Engineer: The target is a tetratricopeptide repeat protein from Pseudomonas viridiflava, possibly a single domain of it: AQWFSKAAEQGHAKAQRQLAILYYKGNGVGANDQQAFIWASKAGAQGDAEALTLLGTLNFRGKGTPANPQNAVKLLTQAANAGDGLAFEMLGAANLHGTGIPKDVPTALRWYT

The starting minibinder is: MDVEKFTIEELEAFIVFYERRGGPRAMLRAFSALFGDDDDDDSEESYRRKYRTARRLLRRRRQ

This is the structural model for those sequences.
């Protein structure tokens, strides 16, 4: 954790992403949605795909930031375009479920295939 | 999530997800991340069961 914090403060995107994940899950540190949001935002601004996925998750659920499902879909789309497989699955799931955004089964299928 | 209430199209999409995107593990990850499941949706086993149910229902409804 200490090594991630130092590298993250120096601007290293992978360290920022890892720190965000640690705060989101509370793994080795106390869970802290605000810290998860801060670090995911920094890593996402540098284009880190997994950080964009986490940032999308935080926006969708309103963790560390007010819930904004439309912004979450934008962030998850960016993450998917950057190659993060979970973002594909989440976009499909969100469109299939229809909570927070309108249900759109054809769009869900496109993300799954 | 209650697959008994899905339309035919929703059942098809659920099945495609299960079969093409990593099965119950992928479903648990994606749906838990979005919706924070606390009940029947908190395990891979629950998604395997939903998959079996979805296939049975789709078969019936296609008549």
């Amino acid at each position: 954790a200490q090594w991630f914090s130092k590298a993250a403060e120096q601007g290293h995107a992978k360290a920022q992403r890892q720190l965000a994940i640690l705060y989101y899950k509370g793994n080795g540190v106390g869970a802290n949605d605000q810290q998860a949001f801060i670090w995911a935002s920094k890593a996402g601004a540098q284009g880190d795909a997994e950080a964009l996925t986490l940032l999308g998750t935080l926006n969708f659920r309103g963790k560390g930031t007010p819930a904004n499902p439309q912004n979450a879909v934008k962030l998850l789309t960016q993450a998917a375009n950057a190659g993060d497989g979970l973002a594909f699955e989440m976009l499909g799931a969100a469109n299939l479920h229809g909570t927070g955004i309108p249900k759109d089964v054809p769009t869900a299928l496109r993300w799954y295939t | 999530m209650d697959v008994e209430k899905f339309t035919i199209e929703e059942l098809e999409a659920f099945i495609v997800f299960y079969e093409r995107r990593g099965g119950p593990r992928a479903m648990l990850r994606a749906f838990s991340a979005l919706f924070g499941d606390d009940d029947d949706d908190d395990s891979e086993e629950s998604y395997r069961r939903k998959y079996r149910t979805a296939r049975r229902l789709l078969r019936r409804r296609r008549q």

Analyst: All structures and outcomes here are computed, not measured, with each effect inferred by comparing predicted interfaces.

Engineer: The first candidate edits the binder with R21A, A26G and L34F. In helix 1, R21 forms a salt bridge with the target's E89 and rests on its Y112. In helix 2, A26 grazes the target's E89, while L34 sits against its F60, M90, A93 and A94. What happens?

Analyst: The trio is predicted to diminish binding sharply, and no reliable bound arrangement emerges. A lost charge pair, a helix-loosening glycine or an oversized ring could each contribute.

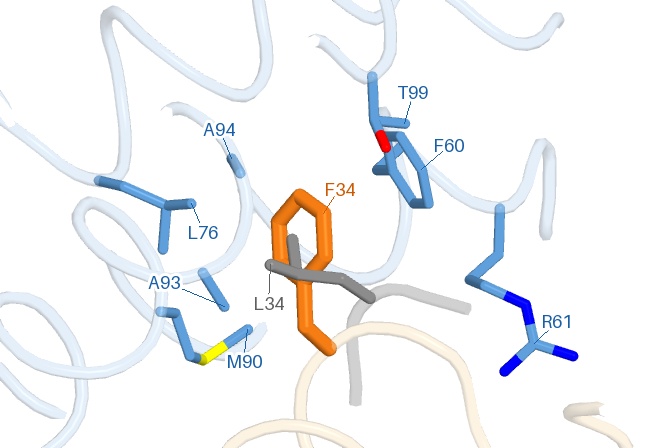
L34F is shown near the target's F60, M90, A93 and A94, with the old side chain gray, the new one orange and target residues blue. In every panel, a dashed line is a polar contact in that particular model; only those that persist from model to model count as bonds in the text.

Engineer: What about E9Y with F17Y, both in helix 1? E9 brushes the target's V105, and F17 lies against its E89 and Y112.

Analyst: Together they are predicted to diminish binding. Y9 reaches the target's V105, P106 and L109, and Y17 keeps the old partners. The added contact doesn't explain the decline.

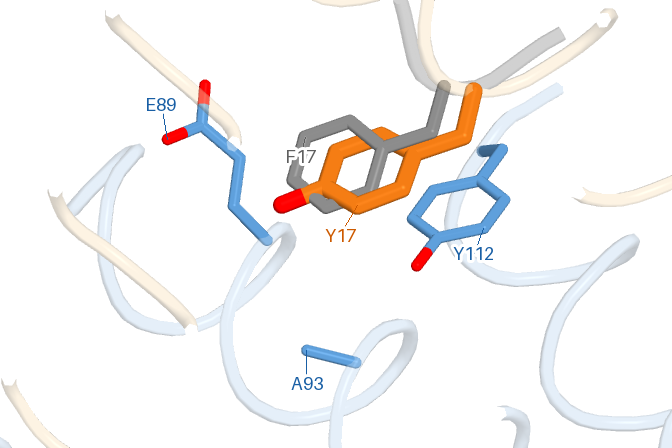
F17Y is shown with the target's E89, A93 and Y112.

Engineer: And A33H with G36I? A33, in helix 2, touches the target's M90, and loop residue G36 skims its R61.

Analyst: This pair is also predicted to diminish binding. H33 hydrogen-bonds to the target's T57 and meets its L86 and M90, but the binder's L34 loses that methionine, and I36 finds no lasting partner. Histidine may crowd its neighbor, or the loop may need glycine's flexibility.

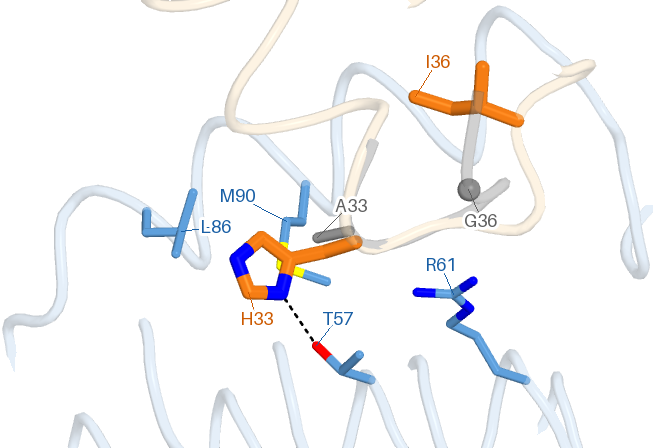
A33H and G36I are shown with the target's T57, R61, L86 and M90.

Engineer: D37 is a loop residue with no stable target contact. How does D37P fare?

Analyst: Predicted binding is essentially unchanged, so the parent sequence stays. Proline makes no lasting contact either.

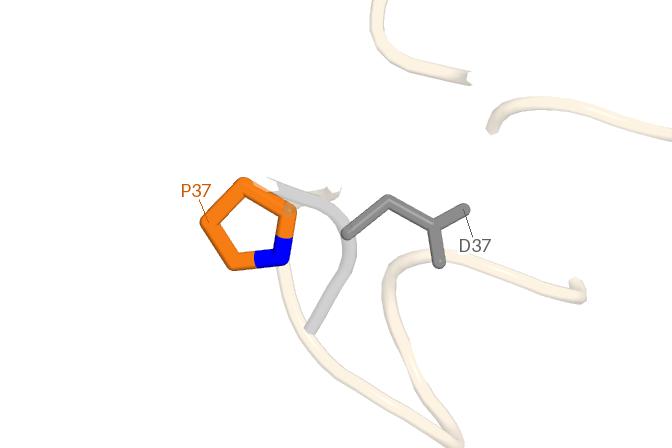
D37P is shown, with no target residue close enough to draw.

Engineer: What does F17L do, replacing the ring beside the target's E89 and Y112?

Analyst: It is predicted to diminish binding. L17 retains only the target's Y112, although the binder's V16 now meets that tyrosine too, and its R21 reaches the target's F88. A branched side chain may fit this space less well than a flat ring.

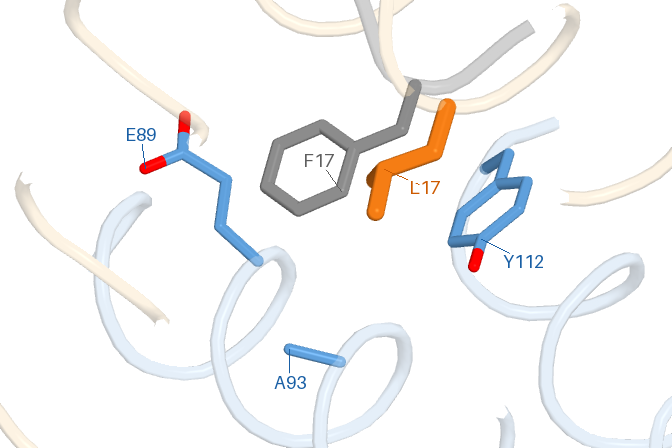
F17L is shown with the target's E89, A93 and Y112.

Engineer: F35, in helix 2, nestles against the target's F60, H97 and T99. What about F35D?

Analyst: Aspartate there is predicted to diminish binding. D35 only grazes the target's R61, while the binder's M1 picks up the target's H97. A short, charged group probably cannot replace the surface the ring covers.

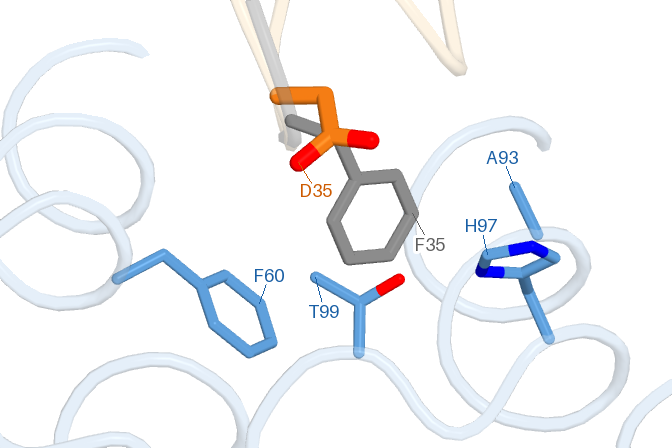
F35D is shown with the target's F60, A93, H97 and T99.

Engineer: And F17A, at the position that contacts the target's E89 and Y112?

Analyst: That edit is predicted to boost binding greatly, and it joins the parent sequence. A17 touches only the target's Y112, as leucine does, so the partners alone don't explain the gain. A very small side chain plausibly lets helix 1 settle closer, while alanine also favors helix formation.

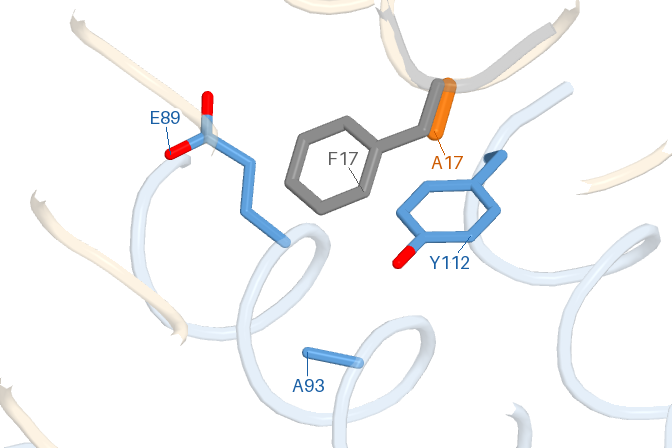
F17A is shown beside the target's E89, A93 and Y112.

Engineer: Next come A13V and F35Y. A13, in helix 1, touches the target's L109, and F35 contacts its F60, H97 and T99.

Analyst: They are predicted to boost binding, and both are kept. V13 fills a hydrophobic patch formed by the target's L96, V105, A108, L109 and Y112. Y35 preserves the ring's contacts and adds a hydrogen bond to the backbone of the target's T99. Either could account for the gain.

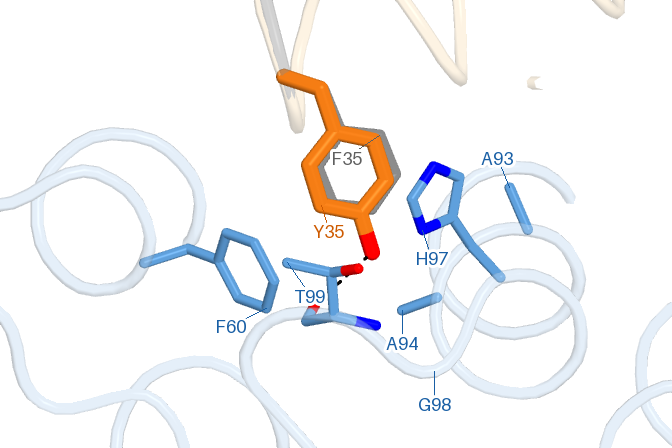
F35Y is shown with the target's F60, H97, G98 and T99.

Engineer: What about F31Y with D39A? F31, in helix 2, rests on the target's A93 and H97, while loop residue D39 has no steady partner.

Analyst: Predicted binding stays about level, and neither is adopted. Y31 adds a hydrogen bond to the target's H97, and A39 remains unengaged. The binder's Y35 gains a hydrogen bond to the target's T99 but loses its F60 and H97, so these and other shifts may cancel.

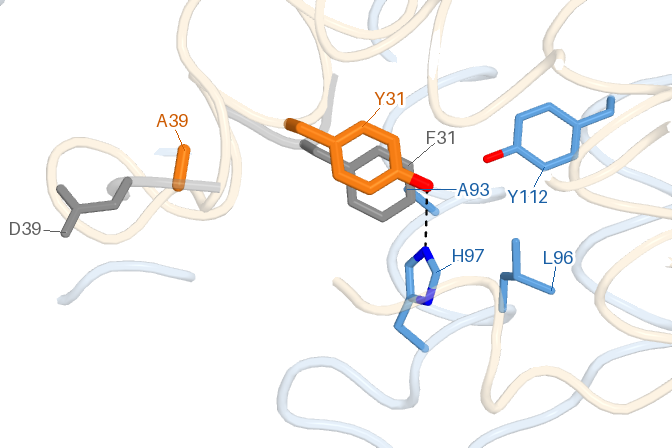
F31Y and D39A are the edits in this view of the target's A93, L96, H97 and Y112.

Engineer: How about L34I, D37P and D42L? L34 contacts the target's F60, M90, A93 and A94, and neither loop aspartate has a lasting partner.

Analyst: The combination is predicted to diminish binding. I34 keeps the same partners, P37 brushes the target's R61, and L42 stays unengaged. The binder's Y35 loses the target's F60. That loss or an exposed leucine might matter, but the cause is unclear.

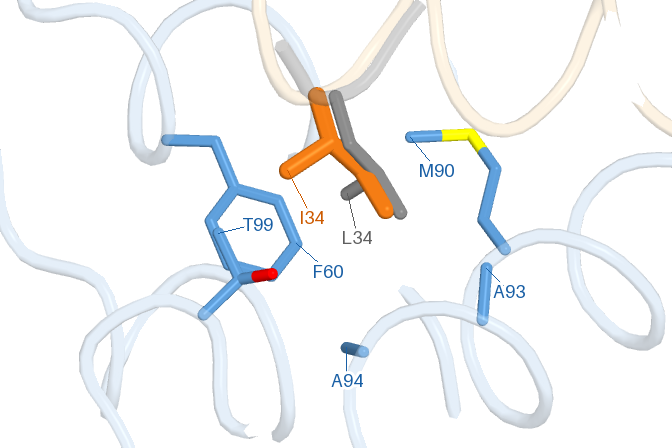
L34I is shown with the target's F60, M90, A93, A94 and T99.

Engineer: D38 is another loop residue without a steady contact. Does D38E matter?

Analyst: It leaves predicted binding about the same and is not kept. Glutamate preserves the charge and likewise finds no stable partner.

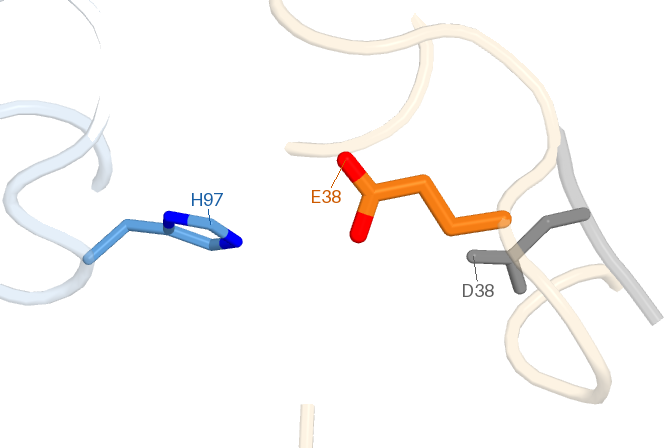
D38E is shown with the target's H97.

Engineer: Suppose F31Y, L34I and D37P come together. F31 touches the target's A93 and H97, L34 its F60, M90, A93 and A94, and D37 nothing consistently.

Analyst: This set is predicted to boost binding, and all three enter the parent sequence. Y31 hydrogen-bonds to the target's H97, I34 narrows its contacts to the target's F60 and M90, and P37 skims the target's R61. The binder's S32 and Y35 gain hydrogen bonds to the target's R61 and T99, respectively, though some packing is lost elsewhere. Each edit appears earlier without a gain, so the benefit seems to depend on the combination, perhaps through a reseating of helix 2.

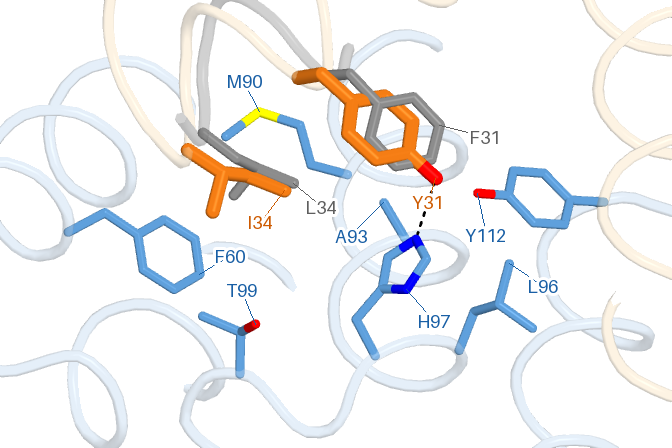
L34I and F31Y are shown with the target's F60, M90, A93 and H97.

Engineer: What of A17Y with Y31I? A17 touches the target's Y112, while Y31 rests on its A93 and H97 and hydrogen-bonds to the histidine.

Analyst: They are predicted to diminish binding severely. Y17 reaches the target's E89 as well as its Y112, but I31 scarcely meets its old partners and cannot make the hydrogen bond. Restored bulk at 17 and the missing ring at 31 are both plausible causes.

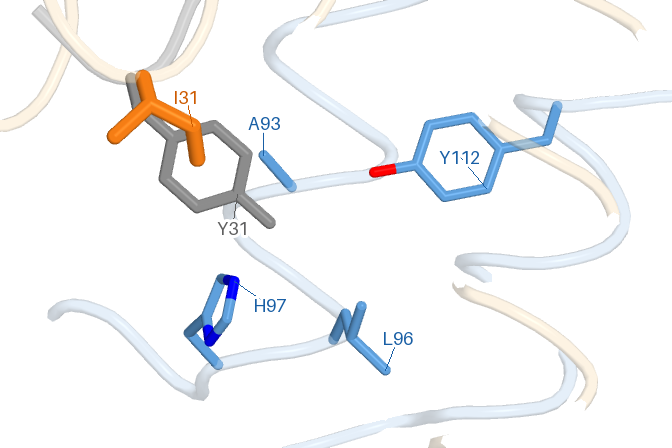
Y31I is shown with the target's A93, L96, H97 and Y112.

Engineer: And A17I, S32W and A33W? A17 contacts the target's Y112, S32 has a backbone hydrogen bond with its R61, and A33 now lies against its T57 and M90.

Analyst: This candidate is predicted to diminish binding drastically, with no dependable placement on the target. All three edits enlarge small interface residues, so crowding is a reasonable guess.

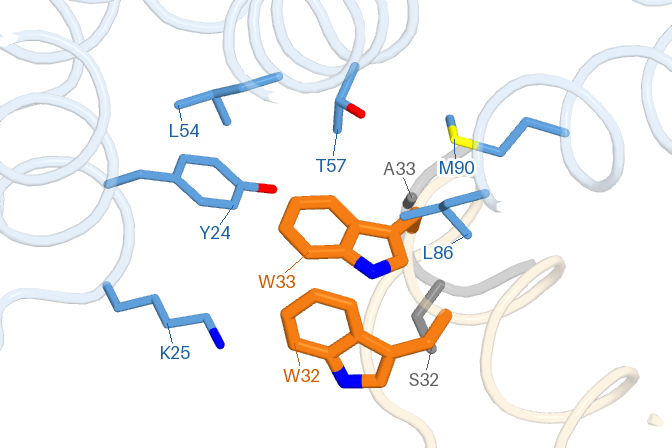
A33W and S32W are shown with target residues including L54, T57, L86 and M90.

Engineer: Consider A17L, Y31F and Y35F. A17 touches the target's Y112, and Y31 and Y35 hydrogen-bond to its H97 and T99, respectively.

Analyst: These edits are predicted to diminish binding steeply. L17 keeps the target's Y112, but the binder's V13 loses it. F31 stays in place and F35 moves onto the target's H97, both without hydrogen bonds, and the binder's S32 loses its bond too. The missing hydroxyls and the larger residue at 17 may share responsibility.

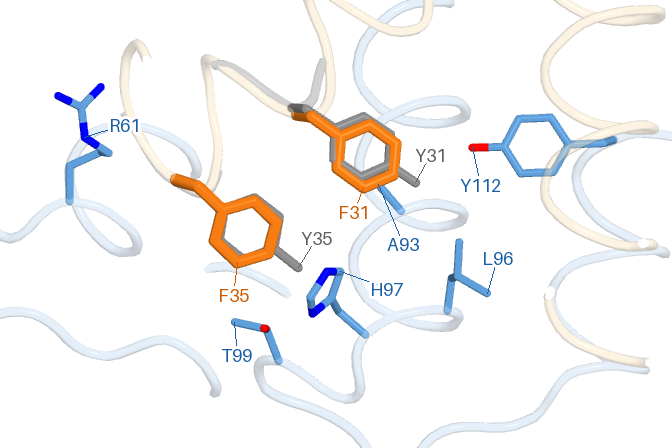
Y31F and Y35F are shown with the target's R61, A93, H97 and T99.

Engineer: What about S32D, I34S and Y35R? S32 bonds to the target's R61, I34 sits on its F60 and M90, and Y35 touches and bonds to its T99.

Analyst: The set is predicted to diminish binding heavily. D32 keeps the backbone bond and adds a salt bridge to the target's R61, but R35 puts a positive charge near that same arginine. S34 merely brushes the target's T99. Repulsion and lost hydrophobic contact probably outweigh the new pairing.

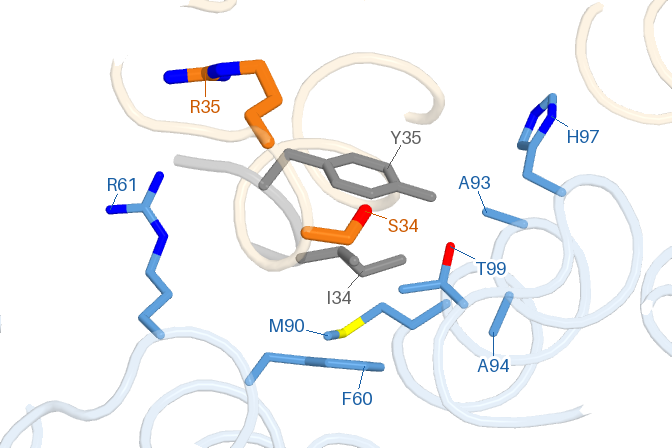
I34S and Y35R are shown with the target's F60, R61, M90 and T99.

Engineer: How does Y35H fare alone, given the tyrosine's contact and hydrogen bond with the target's T99?

Analyst: Histidine is predicted to diminish binding, even though it keeps both interactions. The binder's Y31 loses its contact with the target's A93 and its bond to the target's H97, and the salt bridge to the target's E89 passes from the binder's R29 to its R21. The shorter ring may shift helix 2.

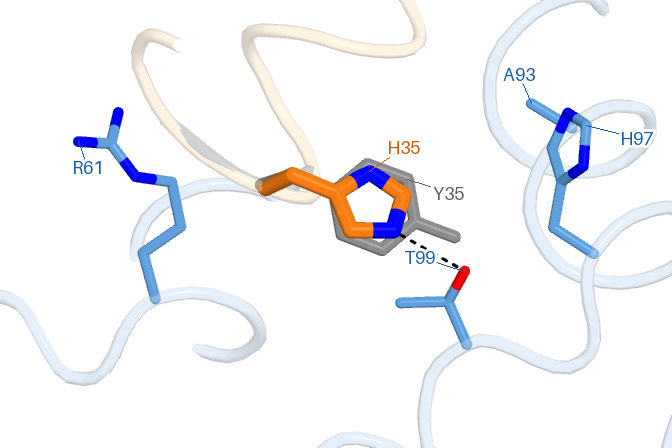
Y35H is shown with the target's R61, A93, H97 and T99.

Engineer: And V13S with R20S, in helix 1? V13 fills the patch of the target's L96, V105, A108, L109 and Y112, while R20 grazes its Y112 and T113.

Analyst: The pair is predicted to diminish binding. S13 hardly reaches that patch, and S20 only skims the target's Y112. The salt bridge again passes from the binder's R29 to its R21. A small polar residue likely suits the hydrophobic patch poorly, though R20S may contribute.

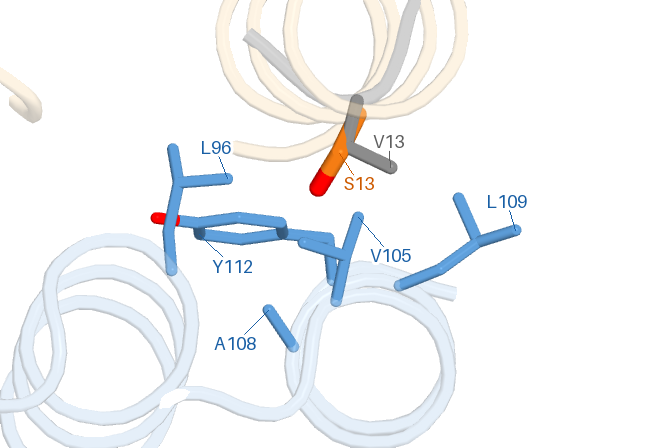
V13S is shown with the target's L96, V105, A108, L109 and Y112.

Engineer: Which design comes out best overall?

Analyst: The one carrying A13V, F17A, F31Y, L34I, F35Y and D37P, which has a confidently modelled interface and is predicted to bind far better than the start: MDVEKFTIEELEVFIVAYERRGGPRAMLRAYSAIYGPDDDDDSEESYRRKYRTARRLLRRRRQ

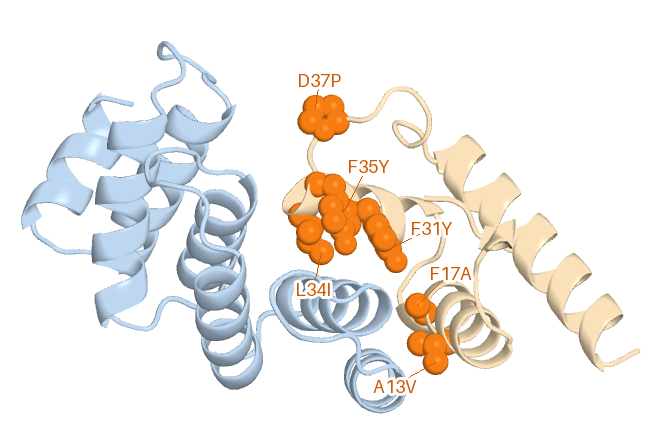
The final complex is shown with the target pale blue, the binder pale orange and side chains that differ from the start as orange spheres.

Engineer: So what does this target want from a binder?

Analyst: On helix 1, the predictions favor a compact hydrophobic residue at 13, filling the patch around the target's L96 and L109, and alanine at 17 beside its Y112. The binder's E10 and R29 supply opposite charges for the target's K103 and E89, with the binder's R21 also against that glutamate.

On helix 2, they favor, in combination, tyrosines at 31 and 35 that hydrogen-bond to the target's H97 and T99, and an aliphatic residue at 34 against its F60 and M90. Proline at 37 accompanies these, but lone edits at 37 and 38 make little difference.

They argue against bulk at 17 and aspartate or histidine at 35. Less certainly, since those edits come in groups, they also disfavor large residues at 32 and 33, serine at 13 or 34, and positive charge near the target's R61.